Engineer: The target is a glutathione peroxidase from Sphingomonadales.

Target sequence: MVFSATRAQTPPPPVSAPAPASAVGKPAAKSAYDFTLTRIDGKPLPLSAYKGQVVLLVNTASFCGFTPQYEGLQKLQTAYQGKGFTVIGVPSGDFMSQEYDDNGKIKEFCDTKFGITFPMAEKAHVKGPQAIPLYRWAKAQIPAENEPKWNFHKFLIGKDGKVIAGFNSKVTPQSPELTGAIEKAIKA

Starting minibinder: NAYRDYLDDLDDFYDKLERDRRLRRQARLTRRFIRMLRRMLDNEDDDADDWAYYFLLDQIYLLDRLERDADDDDARRAIRREKRRIRRFLRR

Co-folded model of the target and the binder:
């Protein structure tokens, strides 16, 4: 009974000790307001500018089958802007490289195809060890839907900067699940 | 791996769509993504099954768009059939 090609494998290396104290990860952030993104035009995008507002944080892509969700996200922006709500888009190539390399092209695409008016960050990593600090922090805040598995994953962040929930990519912007959660968060 | 086998069938479907001038550019782009995903599945990358799932779900929405763009009733019927095949496969 030997059907597997058993290859001698070196044992996995022992788990490395953490880096020296000077390179150890950042102090634990208390809310989303401890983070600053970079806008798609290179200027700072501090999340503290949105204190008291509900934020829908969405990782995006230009060549995805879900890319038409941009239209629905813009409709949410228009419907709830002025009621203490904003979308923030984070373009990423993390899922099959379905995003332009150049931020100028991403911005042009968003502007010309969907008329996007909500804030867009520069292209970034949103999953795994290379993920930007905001996404790594969000993963630790909730037990489920806490890391993007595909384009157009959504985090709902409350008026206190705490993560309320994550929403799988297939949850559309107009789904009652998401709109109900947004309205509840606005009223909280 | 069932995703790997289905992606071969899906590649053949998009190959036929390349013959339609209106659908050609998108069909070619989709086939490049299919090739990338097949390589991930062949390499047994940890994320490959999840990516295959979401990629196939994406295709339902893409095919809705391509169905509207197609002039030929045979192409529209083929697209509708493929959407049903994807939905059936994903229910597993």
């Amino acid at each position: 009974m030997v059907f597997s090609a058993t290859r001698a494998q070196t044992p996995p290396p022992p788990v490395s000790a953490p880096a020296p104290a000077s390179a150890v990860g950042k102090p634990a952030a208390k809310s989303a307001y401890d983070f600053t993104l970079t806008r798609i035009d290179g200027k700072p995008l501090p999340l503290s500018a949105y204190k008291g507002q509900v934020v829908l944080l969405v990782n995006t892509a230009s060549f995805c089958g879900f890319t038409p969700q941009y239209e629905g996200l813009q409709k949410l922006q228009t419907a709830y802007q002025g009621k203490g709500f904003t979308v923030i888009g984070v373009p990423s190539g993390d899922f099959m490289s379905q995003e332009y390399d150049d931020n100028g092209k991403i911005k042009e695409f968003c502007d010309t195809k969907f008329g996007i008016t909500f804030p867009m960050a520069e292209k970034a990593h949103v999953k795994g060890p290379q993920a930007i600090p905001l996404y790594r922090w969000a993963k630790a805040q909730i037990p489920a839907e806490n890391e993007p598995k595909w384009n157009f994953h959504k985090f709902l962040i409350g008026k206190d900067g705490k993560v309320i929930a994550g929403f799988n990519s297939k949850v559309t912007p107009q789904s009652p699940e998401l709109t109900g959660a947004i309205e509840k968060a606005i009223k909280a | 791996n069932a995703y790997r086998d289905y992606l071969d069938d899906l590649d053949d479907f998009y190959d036929k769509l390349e013959r339609d001038r209106r659908l050609r550019r998108q069909a070619r782009l989709t086939r490049r993504f299919i090739r990338m995903l097949r390589r991930m599945l062949d390499n047994e990358d940890d994320d490959a099954d999840d990516w295959a799932y979401y990629f196939l779900l994406d295709q339902i929405y893409l095919l809705d768009r391509l169905e509207r763009d197609a002039d030929d009733d045979d192409a529209r019927r083929a697209i509708r059939r493929e959407k049903r095949r994807i939905r059936r496969f994903l229910r597993r």

Analyst: All structures and changes in binding here are computed, not measured.

Engineer: What happens with F33N, W51K and D58S together?

Analyst: Predicted binding is much weaker, and the binder finds no reliable placement. Originally, its Phe33 and Trp51 lie against the target's Met96, while its Asp58 hydrogen-bonds to the target's Trp150 and Gly65 backbone. Losing aromatic surface and a carboxylate could both matter, but their effects can't be separated. The starting design remains the template we edit.

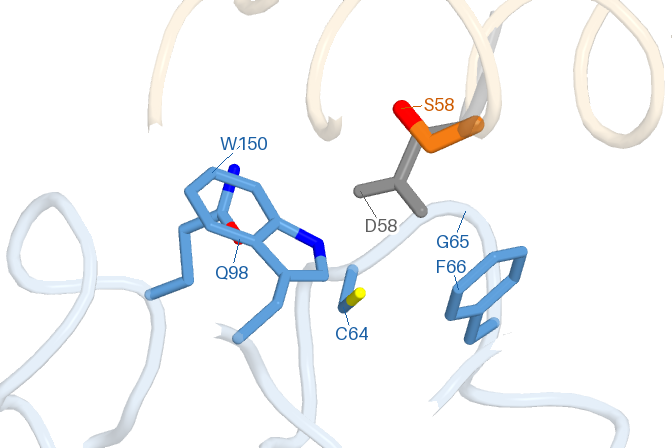
D58S near the target's Gly65 and Trp150, with the old side chain gray, the new one orange and target residues blue. In every panel, a dashed line is a polar contact in that particular model; a bond that most other predictions lack is treated as absent in the text.

Engineer: How about F33M, W51S and R65E?

Analyst: That design badly underperforms in silico, and the binder shifts. In its third helix, Trp51 rests against the target's Asp94, Phe95, Met96 and Trp150, whereas serine only grazes Lys149 and Trp150. Neither Met33 nor Glu65 holds a lasting contact. Lost hydrophobic bulk is a plausible cause, though no edit is isolated.

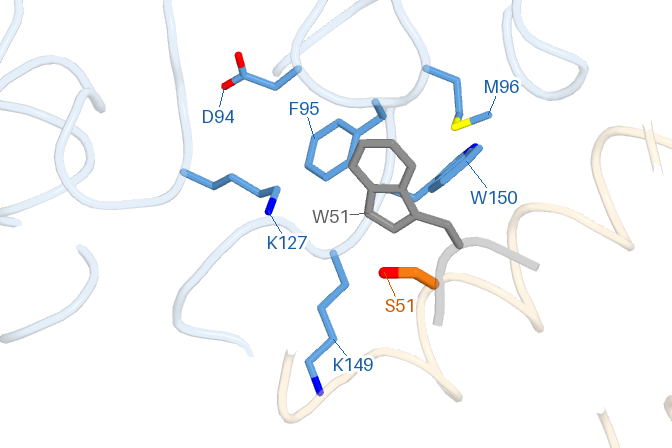
W51S beside the target's Phe95, Met96 and Trp150.

Engineer: And F55S alone?

Analyst: Predicted affinity decreases sharply. Phe55, in the third helix, spans the target's Met96 and Trp150; serine reaches only Trp150. The binder moves, and its Tyr54 loses a hydrogen bond to the target's Asn168. A small polar group probably can't fill the space between those nonpolar side chains.

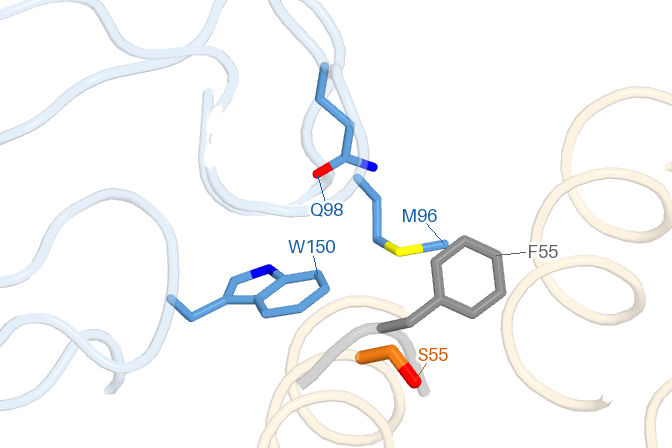
F55S with the target's Met96, Gln98 and Trp150.

Engineer: What does L37F do in the second helix?

Analyst: It is predicted to bind worse. Both leucine and phenylalanine touch the target's Met96, and the binder's Asp58 even gains a hydrogen bond to the target's Phe66 backbone. The contacts don't explain the decline, though a rigid ring may fit less comfortably.

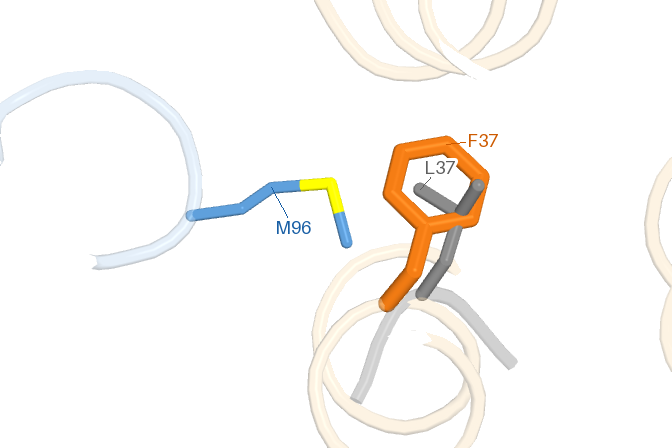
L37F next to the target's Met96.

Engineer: Suppose we combine D50N, F55W and D58S?

Analyst: The design is far inferior by the score, with no dependable bound arrangement. The binder's Asp50 only brushes the target's Lys149, but Phe55 and Asp58 both meet the target's Trp150. A bigger ring might crowd that spot, and serine might not reach Asp58's hydrogen-bond partners; either could contribute.

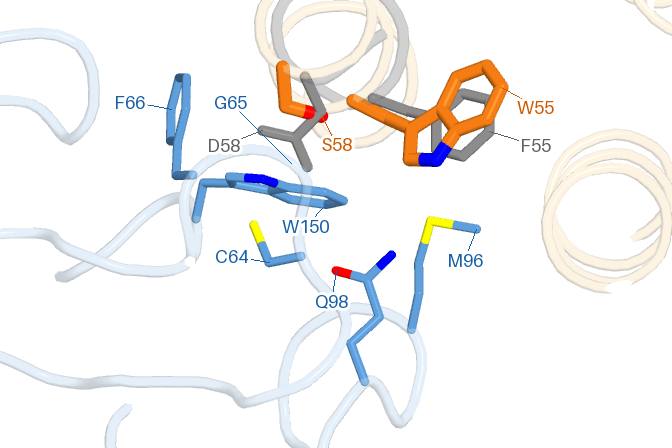
D58S and F55W around the target's Gly65, Met96 and Trp150.

Engineer: What about M36Y, D50K and Y54M?

Analyst: Predicted binding is again much weaker, and where the binder sits is uncertain. The edits replace a methionine touching the target's Met96, put positive charge near its Lys149, and remove a ring lying along its Lys149, Trp150 and Asn168. Any of these might be costly.

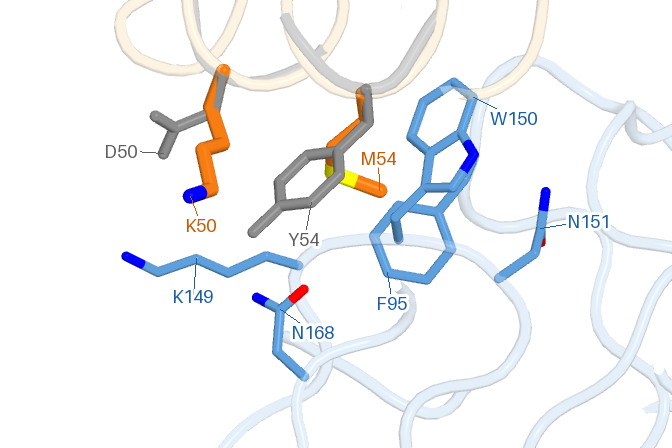
Y54M and D50K near the target's Lys149, Trp150 and Asn168.

Engineer: How does L37M fare?

Analyst: It outperforms the template in silico. The binder's Met37 meets the target's Met96 just as leucine does, so the contacts offer no clear reason. A flexible, unbranched chain may settle there more easily than leucine or phenylalanine. This design becomes the template.

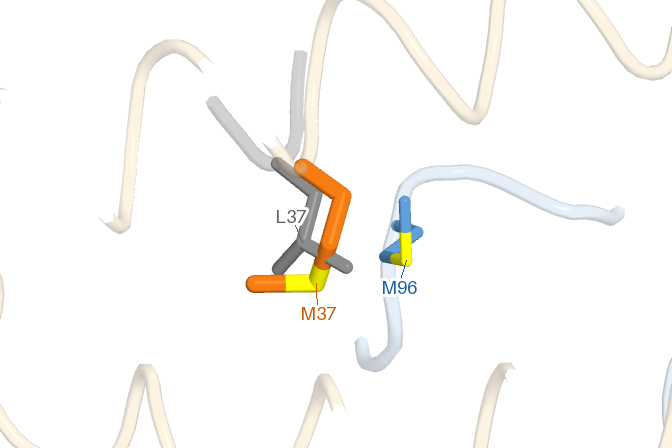
L37M next to the target's Met96.

Engineer: With that in place, what does F33R do?

Analyst: Predicted affinity decreases greatly. In this template, Phe33 of the second helix touches the target's Phe63, Met96 and Gln98, while arginine keeps only Met96. The binder's Tyr54 also loses its hydrogen bond to the target's Asn168. A flat, nonpolar ring seems to suit this patch better than a charged chain.

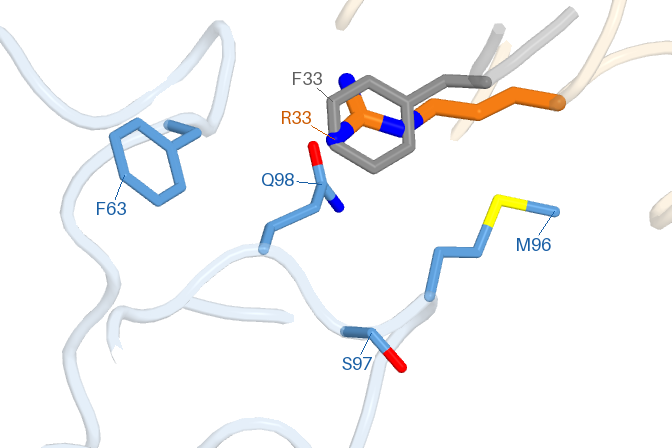
F33R among the target's Phe63, Met96 and Gln98.

Engineer: And Y54L in the third helix?

Analyst: It is predicted to bind far worse. Leucine touches the target's Phe66 and Trp150 but gives up tyrosine's contact with Lys149 and hydrogen bond to Asn168. The binder slides, pulling its Met36 off the target's Met96. Leucine probably lacks the breadth and reach this site needs.

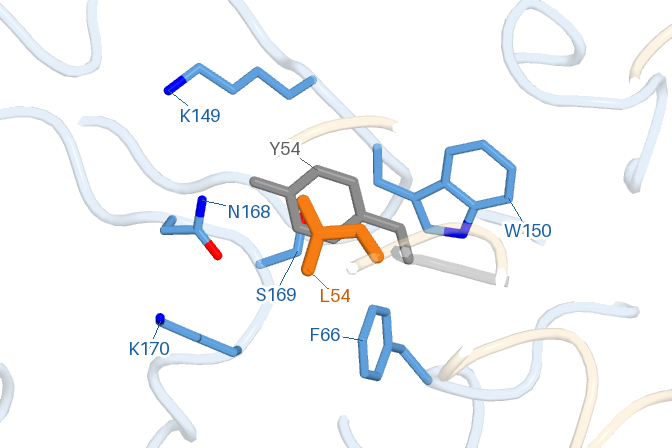
Y54L with the target's Phe66, Lys149, Trp150 and Asn168.

Engineer: What about its neighbor, with Y53L?

Analyst: The design underperforms in silico. The binder's Tyr53 only skims the target's Lys170 in this template, and leucine makes no lasting contact. Meanwhile the binder's Asp58 gains contacts, so the interface doesn't readily account for the drop.

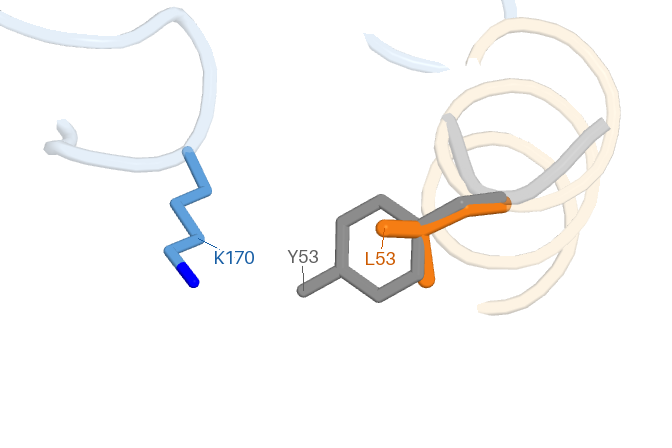
Y53L near the target's Lys170.

Engineer: What comes of D58F?

Analyst: Predicted binding is far weaker, and no trustworthy complex emerges. The binder's Asp58 nestles against the target's Cys64, Gly65 and Phe66, accepting hydrogen bonds from the Gly65 backbone and Trp150. Phenylalanine can't replace those bonds and is probably too bulky so close to the backbone.

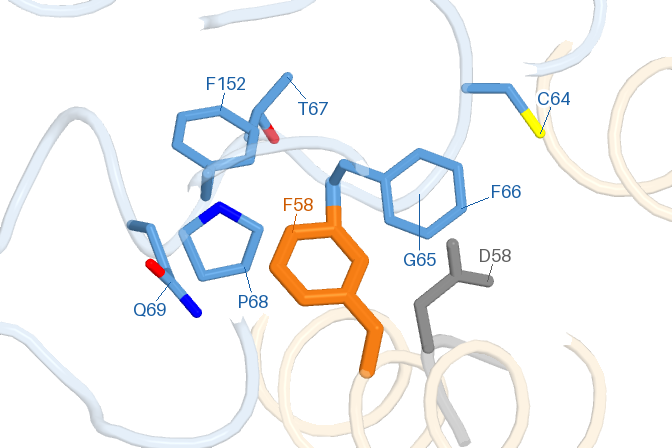
D58F beside the target's Cys64, Gly65 and Phe66.

Engineer: And L62M, a helical turn further along?

Analyst: Predicted affinity is essentially unchanged. Methionine rests on the target's Gly65, which leucine hardly reaches, and the binder's Arg65 gains contact with the target's Pro68. These additions at the rim apparently count for little, and the template keeps leucine.

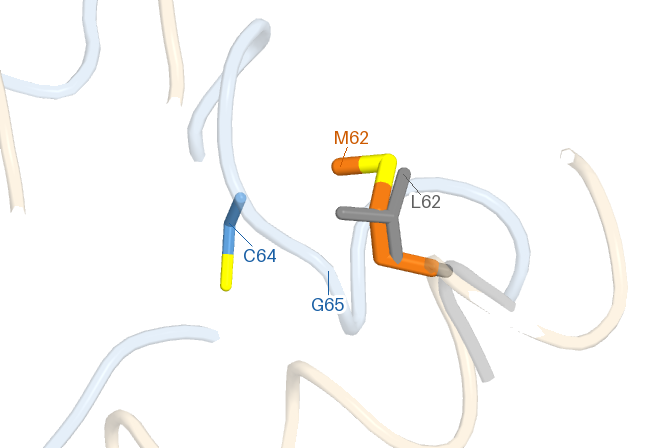
L62M near the target's Cys64 and Gly65.

Engineer: How does M36W turn out?

Analyst: It is markedly inferior by the score. Tryptophan still touches the target's Met96 from the second helix, but the binder is displaced: its Phe33 leaves the target's Phe63, and its Tyr54 leaves the target's Asn168. The large ring likely disturbs a fit that slender methionine allows.

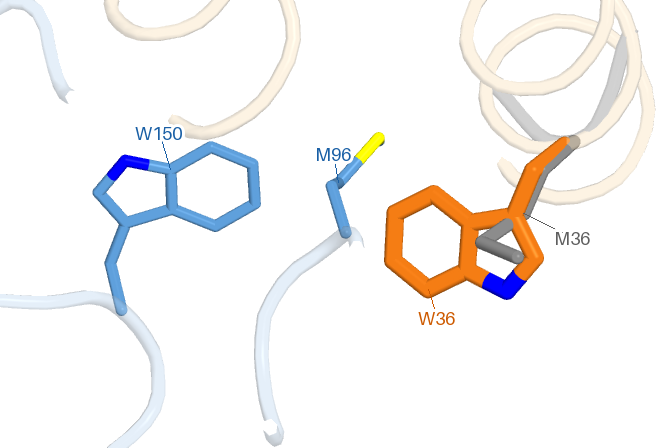
M36W with the target's Met96 and Trp150.

Engineer: What does D50E do?

Analyst: Predicted affinity increases. Asp50, in the third helix, has no stable target contact in this template, whereas glutamate lies against the target's Lys149. The extra methylene presumably brings the negative charge within better reach of the lysine. The template now carries L37M and D50E.

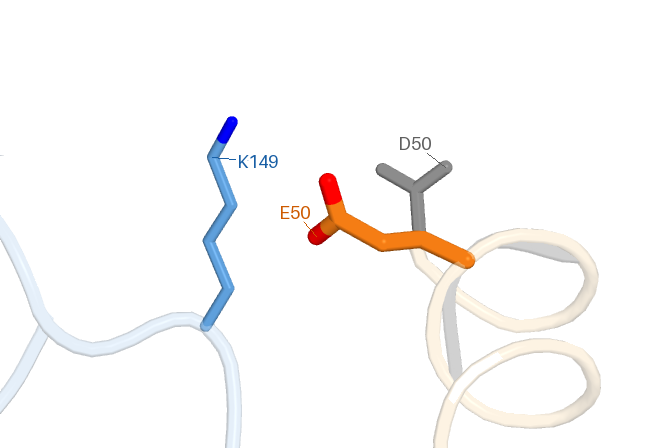
D50E beside the target's Lys149.

Engineer: And R19A in the first helix?

Analyst: It performs about the same in silico. Neither arginine nor alanine makes a lasting contact with the target, which fits the lack of effect. The template keeps Arg19.

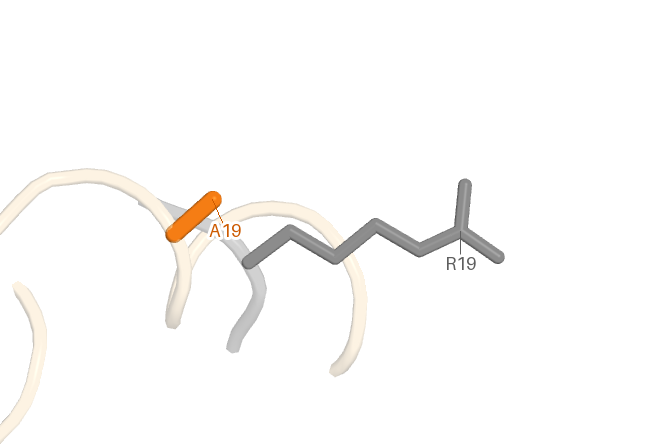
R19A, with no target residue close enough to be drawn.

Engineer: What happens with D49N, W51L and Y54W?

Analyst: The design is predicted to bind better. The binder's Trp54 lacks tyrosine's hydrogen bond but still touches the target's Lys149, Trp150 and Asn168, and extends to Phe66, Ser169 and Lys170. The binder's Leu51 keeps the target's Phe95, Met96 and Trp150, losing Asp94, while position 49 stays out of contact. The binder's Glu50 gains a salt bridge to the target's Lys149, and its Asp58 a hydrogen bond to the target's Phe66 backbone, though its Phe33 leaves the target's Met96. Broader coverage by tryptophan may help, but no single edit can take the credit. All three are kept.

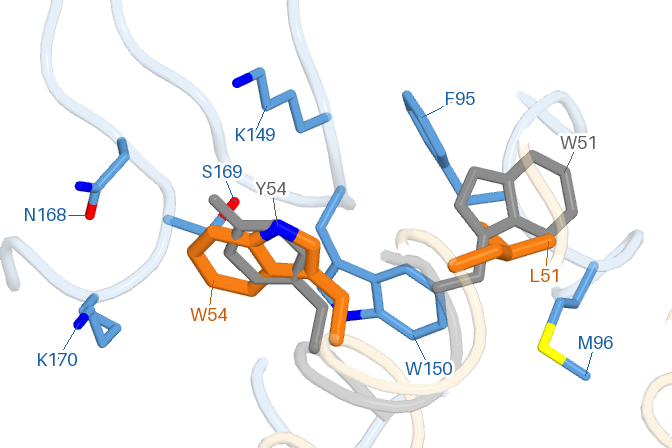
Y54W and W51L among the target's Phe95, Met96, Lys149, Trp150 and Asn168.

Engineer: Which design is best overall?

Analyst: That last one, carrying L37M, D49N, D50E, W51L and Y54W. Its predicted binding is much stronger than the starting design's, and its interface is modelled with confidence.

Final sequence: NAYRDYLDDLDDFYDKLERDRRLRRQARLTRRFIRMMRRMLDNEDDDANELAYWFLLDQIYLLDRLERDADDDDARRAIRREKRRIRRFLRR

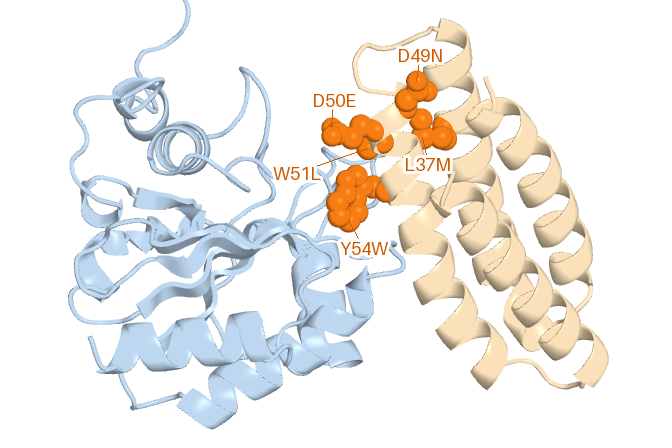
The whole final complex, with the target pale blue, the binder pale orange and side chains that differ from the start as orange spheres.

Engineer: So what does this target want from a binder?

Analyst: The predictions favor nonpolar cover over the target's Met96 and Trp150, supplied by the binder's second and third helices. That means flexible methionines at binder positions 36 and 37, a hydrophobic residue such as leucine at 51, and phenylalanine at 55. Position 54 favors a broad aromatic along the target's Trp150 and Asn168, and position 33 a phenylalanine against its Phe63 and Gln98. The binder's Leu57 and Tyr61 cover the target's Phe66, though neither is varied here.

Among polar contacts, they favor aspartate at binder position 58, hydrogen-bonded to the target's Trp150 and the backbone of Gly65 and Phe66, and glutamate at 50, facing the target's Lys149. The binder's Asp47, also unvaried, pairs with the target's Lys127.

They disfavor bulky rings at binder positions 36, 37 and 58, arginine at 33, serine at 55, and leucine at 53 or 54. Small or charged residues at 51 look risky too, although that evidence comes only from combined edits.